Side-chain swaps in a minibinder against a YgiT-type zinc finger protein

The target was a YgiT-type zinc finger domain-containing protein from the Terrabacteria group.

Target sequence: MKTCPLCGGELEEKIVTHPQEYKGKIIILENVPAELCRQCGEVLLRPDILERVQEVVWSEVAPKRTASVPVYDLAQL

Starting binder: GEVFEELKRKVERYSPDLALELIIYMAHELGLGEIARVIAIYLTKSKEEGLSPEMVREAIEEIEELKEFQDDKELVDDFLEILEILLEKVENQ

The two are predicted to dock like this:
């Protein structure tokens, strides 16, 4: 893919840390090959990467580690 | 063809948000850039609001209006079929 489907900007390949939401939970995926739009900052995943993400969320493959994440309710501040 | 049948199977299997990302990518890759842009706008909204059946219906309606201006109307119809599958998934969540 040469151009961003949102804004038409140039895409560059980068390795990113990608948060993925699934059924109200957030999973952190490290070392994800992604296409990043230089113009709007949109992050796009190739179909082969999307398949791997789907496999992780559907099968619930054992993670390499887990982490505690603080959660804030901004409306109560 | 085989590519399109595989896309349908993935959209049926994938979580709705991942299915939407796949549809955008494939529409763009297959030369339906205006179609892909319409769908990408709804992906952005879905990240803020959650993906709703109403959003998918609106995307389908917009794409039906754009079909008249596309060279490959059969390919547009193929993607409309895929979006109907997504709509059913979102309606049955």
């Amino acid at each position: 893919m040469k151009t961003c489907p949102l804004c038409g900007g140039e895409l560059e390949e980068k390795i990113v840390t990608h948060p993925q939401e699934y059924k109200g939970k957030i999973i952190i995926l490290e070392n994800v090959p992604a296409e990043l739009c230089r113009q709007c900052g949109e992050v796009l995943l190739r179909p082969d990467i999307l398949e791997r993400v789907q496999e992780v969320v559907w099968s619930e493959v054992a993670p390499k580690r887990t982490a505690s994440v603080p959660v804030y309710d901004l409306a109560q501040l | 063809g085989e590519v399109f049948e595989e896309l349908k199977r993935k959209v049926e299997r994938y979580s709705p948000d991942l299915a939407l990302e796949l549809i955008i990518y494939m529409a763009h890759e297959l030369g339906l850039g205006e179609i892909a842009r319409v769908i990408a706008i709804y992906l952005t909204k879905s990240k803020e609001e959650g993906l709703s059946p109403e959003m998918v219906r609106e995307a389908i309606e917009e794409i039906e209006e754009l079909k008249e201006f596309q060279d490959d109307k059969e390919l547009v119809d193929d993607f409309l079929e895929i979006l109907e599958i997504l709509l059913e998934k979102v309606e049955n969540q």

All structures and effects on binding here were predicted by a model, not measured.

The first candidate changed binder arginine 13 to leucine and leucine 18 to glutamine, and computed binding fell sharply. Position 13 traded a salt bridge with target Glu51 for packing against Trp58. Gln18 gained hydrogen bonds to target Gln20 and Gln54 but lost the leucine's hydrophobic contact with Val53. Either swap could have caused the drop.

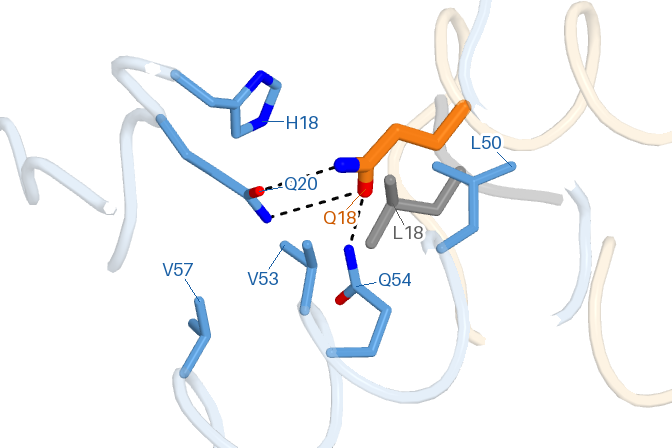
Leucine 18 (gray) to glutamine (orange), with target residues including Gln20, Val53 and Gln54 in blue. These views use one predicted model apiece and draw its polar contacts as dashes; a bond that most other predictions lack is treated as absent in the text.

Swapping isoleucine 41 to methionine, in the binder's third helix, left the ranking about level. Both side chains only grazed target Leu6, so little was probably at stake. The starting design remained the current lead.

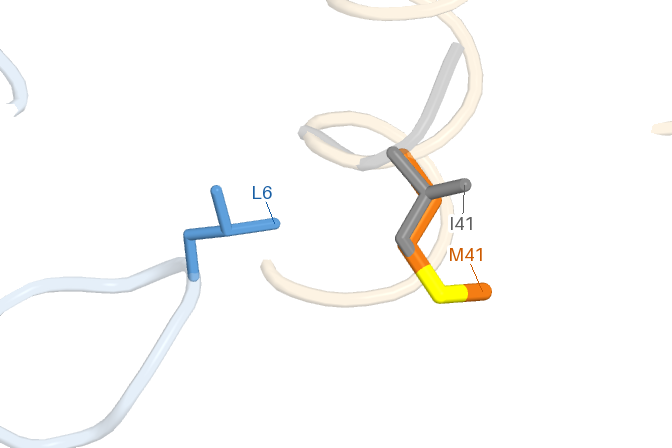
Isoleucine 41 to methionine, near target Leu6.

With leucine 18 to phenylalanine, in the second helix, the candidate ranked far lower. The ring kept target Val53 and Gln54 and reached Gln20 and Val57, but binder Tyr14 lost its hold on target Leu50 and the Glu51 backbone. The added bulk may have unsettled its neighbors.

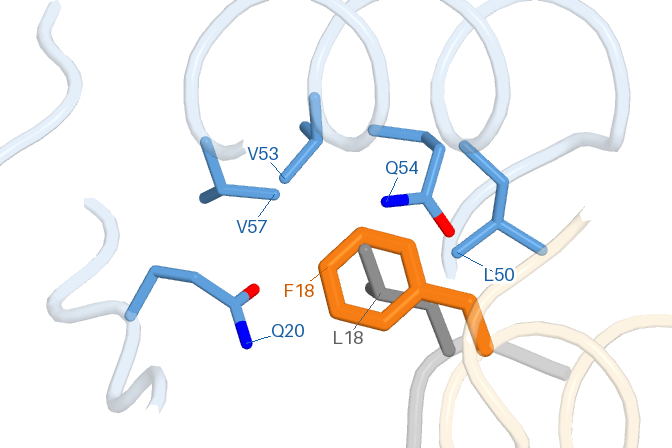
Leucine 18 to phenylalanine, among target Gln20, Val53, Gln54 and Val57.

Changing tyrosine 14 to histidine, in the loop after the first helix, sent computed binding far down. The tyrosine had lain against target Leu50, Glu51 and Gln54 and hydrogen-bonded to Glu51. The smaller, more polar histidine lost those bonds and the Leu50 contact, and this candidate alone could not show which mattered more.

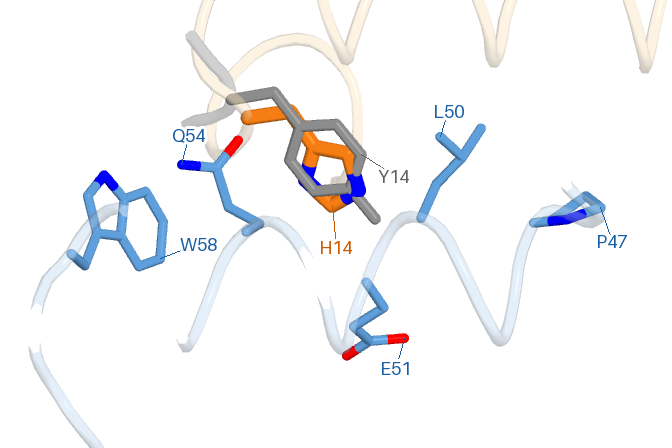
Tyrosine 14 to histidine, beside target Leu50, Glu51 and Gln54.

A candidate pairing tyrosine 14 to arginine with histidine 28 to threonine ranked much lower. His28, in the second helix, had rested against target Met1 and Pro5 and hydrogen-bonded to Thr3. The altered binder could not be placed reliably, leaving its contacts and each swap's share of the loss unknown.

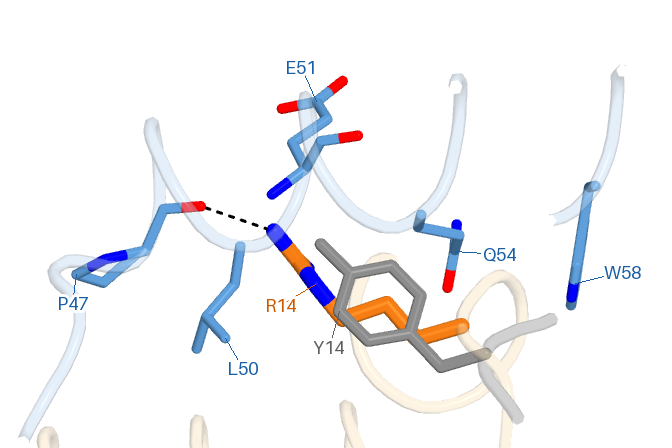
Tyrosine 14 to arginine, with target Leu50, Glu51 and Gln54.

Lysine 10 to arginine came together with threonine 44 to valine, and computed binding went up. In the first helix, the lysine had hardly reached target Glu51, whereas arginine formed a salt bridge with it, touched Pro47 and hydrogen-bonded to that proline's backbone. In the third helix, valine replaced a hydroxyl with a methyl and settled against the hydrophobic target Leu6. Either could have helped, and both were carried into the new lead.

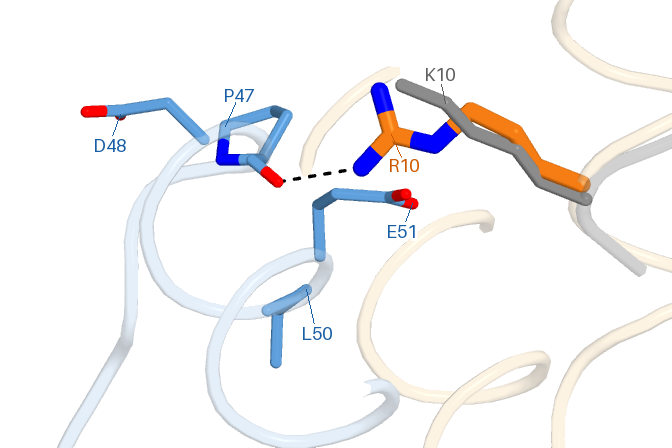
Lysine 10 to arginine, near target Pro47 and Glu51.

Turning tyrosine 25 to glutamine lowered computed binding steeply. From the second helix, the ring had covered target Met1, Leu45, Arg46 and Pro47, while glutamine offered only a hydrogen bond to the Leu45 backbone. Lost nonpolar packing was the likely cost.

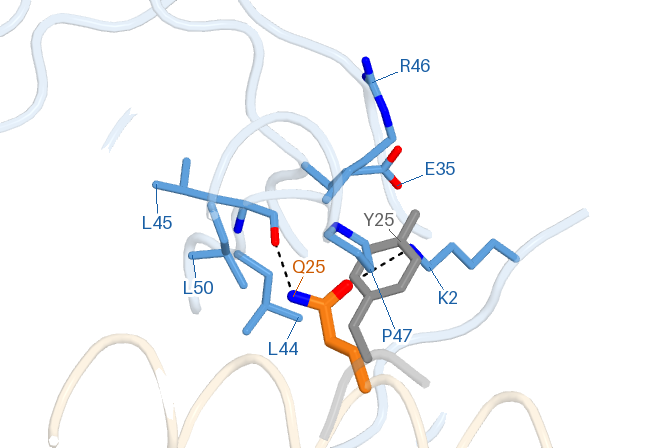
Tyrosine 25 to glutamine, beside target Leu45, Arg46 and Pro47.

The next candidate combined tyrosine 14 to histidine with serine 15 to histidine and ranked far below the current lead. His15 kept the backbone hydrogen bond to target Gln54 and added contact with Tyr22, but His14 again lacked the target Leu50 contact and Glu51 bonds. Its earlier showing alone made His14 the likelier cause.

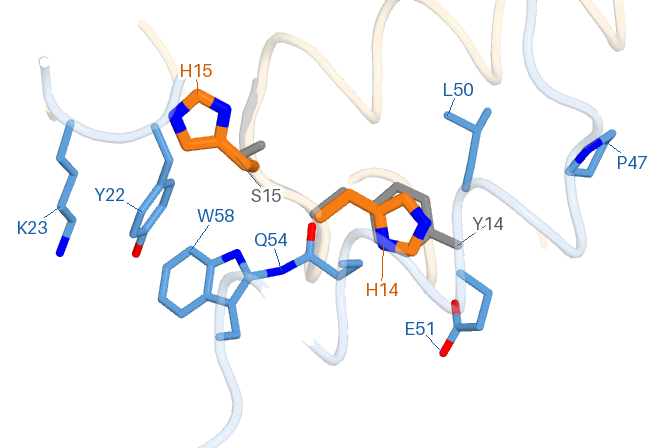
Tyrosine 14 and serine 15 each to histidine, with target Tyr22, Leu50, Glu51 and Gln54.

Aspartate 78 to glutamate made no real difference to computed binding and was not kept. Neither acid at this fifth-helix position had lasting contact with the target.

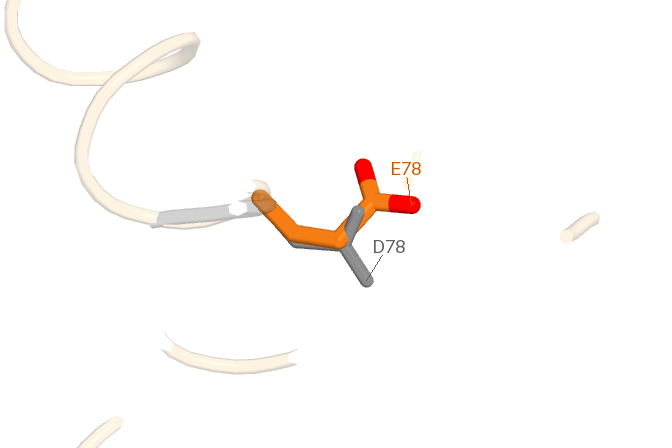
Aspartate 78 to glutamate, with no target residue near enough to draw.

Swapping arginine 10 to glycine along with alanine 36 to leucine brought a large fall in rank. Glycine removed the side chain that had engaged target Pro47 and Glu51, and it tends to weaken helices. Leucine added bulk where alanine had just brushed target Pro5. No dependable complex emerged to tell these effects apart.

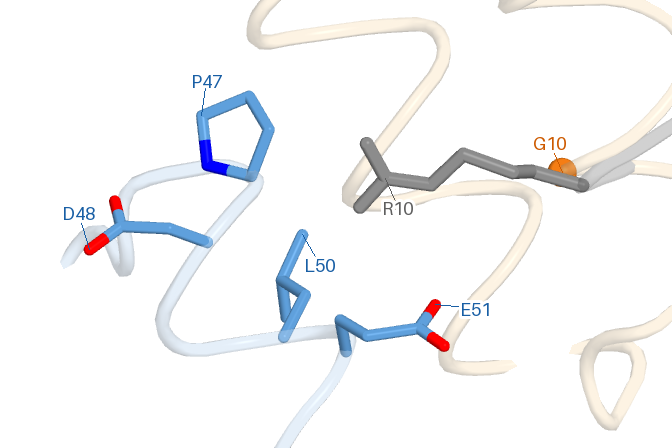
Arginine 10 to glycine, near target Pro47 and Glu51.

After tyrosine 25 to isoleucine, computed binding held roughly steady, and the current lead stood. Isoleucine gave up target Leu45, Arg46 and a hydrogen bond to Glu35, yet still touched Met1 and Pro47. Glutamine had lost both of those, suggesting that hydrophobic cover of Met1 and Pro47 was this position's main job.

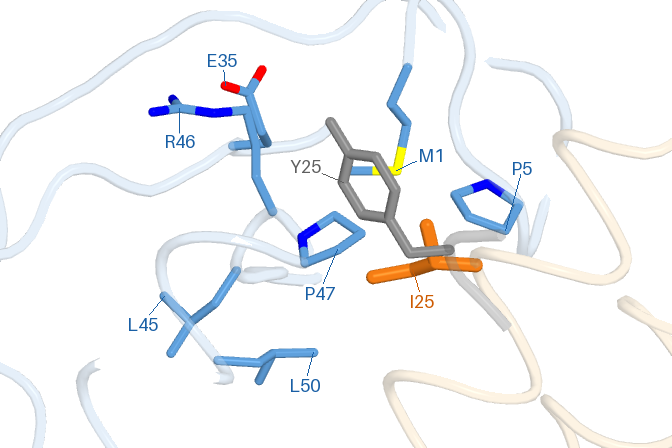
Tyrosine 25 to isoleucine, among target Met1, Glu35, Leu45 and Pro47.

The candidate carrying leucine 18 to tyrosine ranked lower. Tyrosine hydrogen-bonded to target His18 and Gln20 and added packing against Gln20 and Leu50 while keeping Val53 and Gln54. These gains did not explain the decline, although the phenylalanine result also hinted that a ring fitted poorly here.

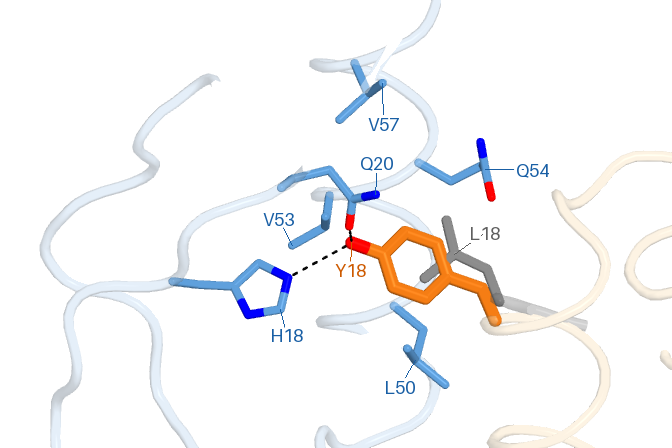
Leucine 18 to tyrosine, with target His18, Gln20, Leu50 and Val53.

Changing serine 15 to glutamine raised computed binding and gave a new lead. This loop position kept its backbone hydrogen bond to target Gln54, and the longer amide side chain bonded to the backbone of target Glu21. Nearby, binder Arg13 met target Trp58, and binder Asp17 and Leu18 engaged target Gln20. The extra reach may have seated this whole stretch better.

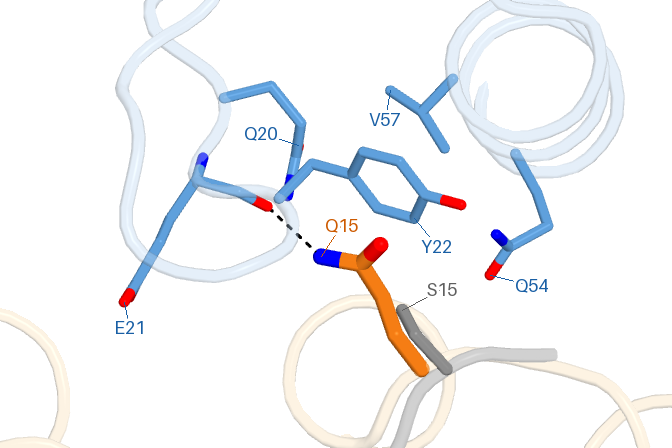
Serine 15 to glutamine, near target Gln20, Glu21 and Gln54.

Leucine 18 to glutamate, made with histidine 28 to isoleucine, drove computed binding far down. The first put a charge where leucine had met the hydrophobic target Val53, and the second removed a side chain that hydrogen-bonded to target Thr3. Both were plausible costs, but the binder's placement was too uncertain to confirm either.

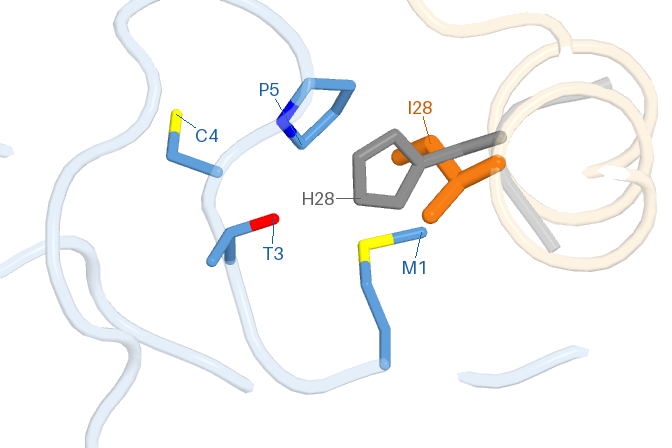
Histidine 28 to isoleucine, overlaid on the earlier design's pose beside target Met1, Thr3 and Pro5.

With isoleucine 24 to valine, in the second helix, the candidate ranked higher and became the current lead. Both residues sat against target Pro5. After the swap, binder Ala40 also touched that proline, and binder Lys47 hydrogen-bonded to the backbone of target Val43. Trimming one carbon may have let the third helix move closer.

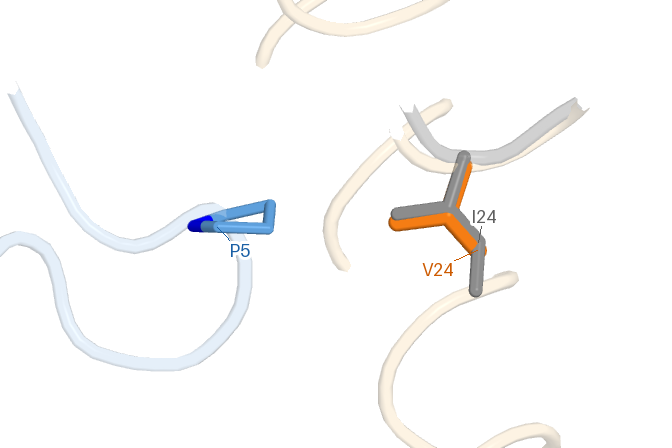
Isoleucine 24 to valine, beside target Pro5.

The ranking hardly moved for tyrosine 14 to methionine, so tyrosine stayed. Methionine lost the hydrogen bonds to target Glu51 but still lay against Leu50 and Gln54. Set beside histidine, which had lost Leu50 as well, this suggested that hydrophobic reach mattered more than the bonds.

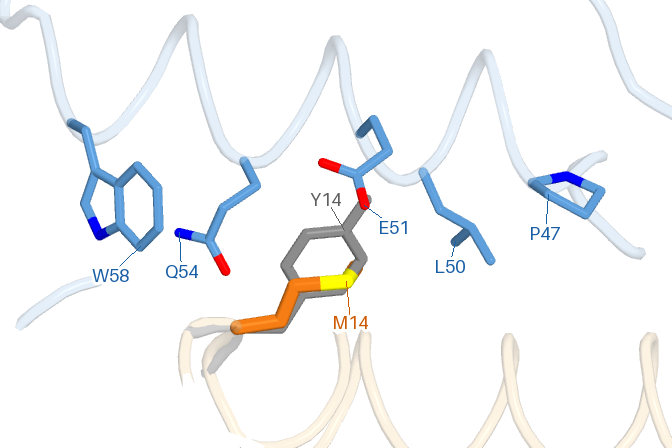
Tyrosine 14 to methionine, with target Leu50, Glu51 and Gln54.

Swapping alanine 40 to tyrosine took computed binding down. The ring kept target Pro5 and Leu6, reached Leu44 and hydrogen-bonded to Glu42, but binder Lys47 lost its bond to the target Val43 backbone. A large side chain may have crowded this part of the third helix.

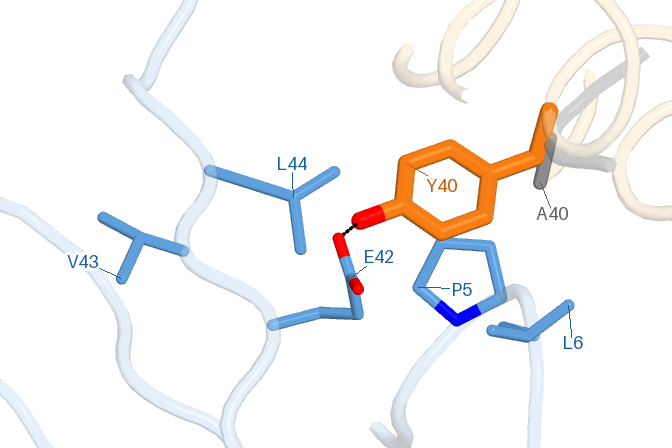
Alanine 40 to tyrosine, among target Pro5, Leu6, Glu42 and Leu44.

Histidine 28 to lysine ranked about even with the current lead and was not adopted. Lysine lost the hydrogen bond to the backbone of target Thr3 but kept the one to its side chain and still touched Met1 and Pro5. Its long stem and polar tip apparently did much of the histidine's work.

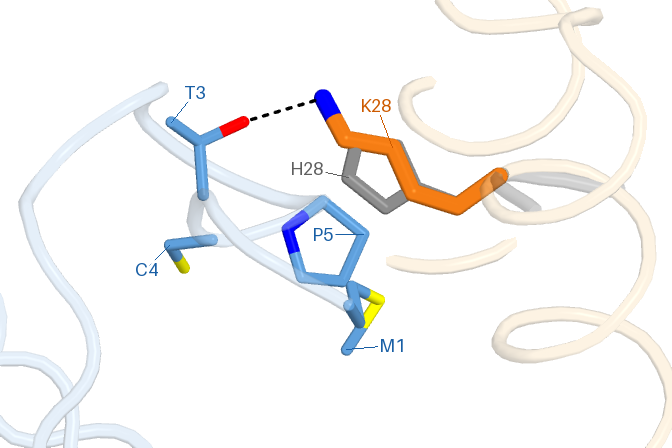
Histidine 28 to lysine, near target Met1, Thr3 and Pro5.

The best design carried lysine 10 to arginine, serine 15 to glutamine, isoleucine 24 to valine and threonine 44 to valine. It ranked far higher than the start, and its interface was predicted with confidence.

Final binder: GEVFEELKRRVERYQPDLALELIVYMAHELGLGEIARVIAIYLVKSKEEGLSPEMVREAIEEIEELKEFQDDKELVDDFLEILEILLEKVENQ

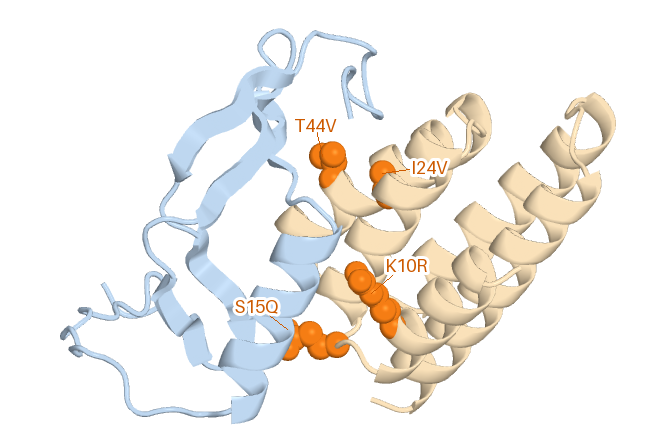
The whole final complex, with the target pale blue, the binder pale orange and the side chains changed from the start as orange spheres.

For this target, the predictions favored hydrophobic side chains at three binder positions: tyrosine or methionine at 14 against target Leu50, leucine at 18 against Val53, and tyrosine or isoleucine at 25 over Met1 and Pro47. Near target Pro5 they preferred compact residues, valine at 24 and alanine at 40. Around these they favored polar side chains with reach: glutamine at 15 for the target Glu21 backbone, and histidine or lysine at 28 for Thr3. Arginine at 10, by target Pro47, and valine at 44, by Leu6, were supported only as a pair.

The predictions argued against histidine at binder position 14, glutamine at 25, and aromatic rings at 18 or 40, where computed binding went down even though the larger side chains touched more of the target.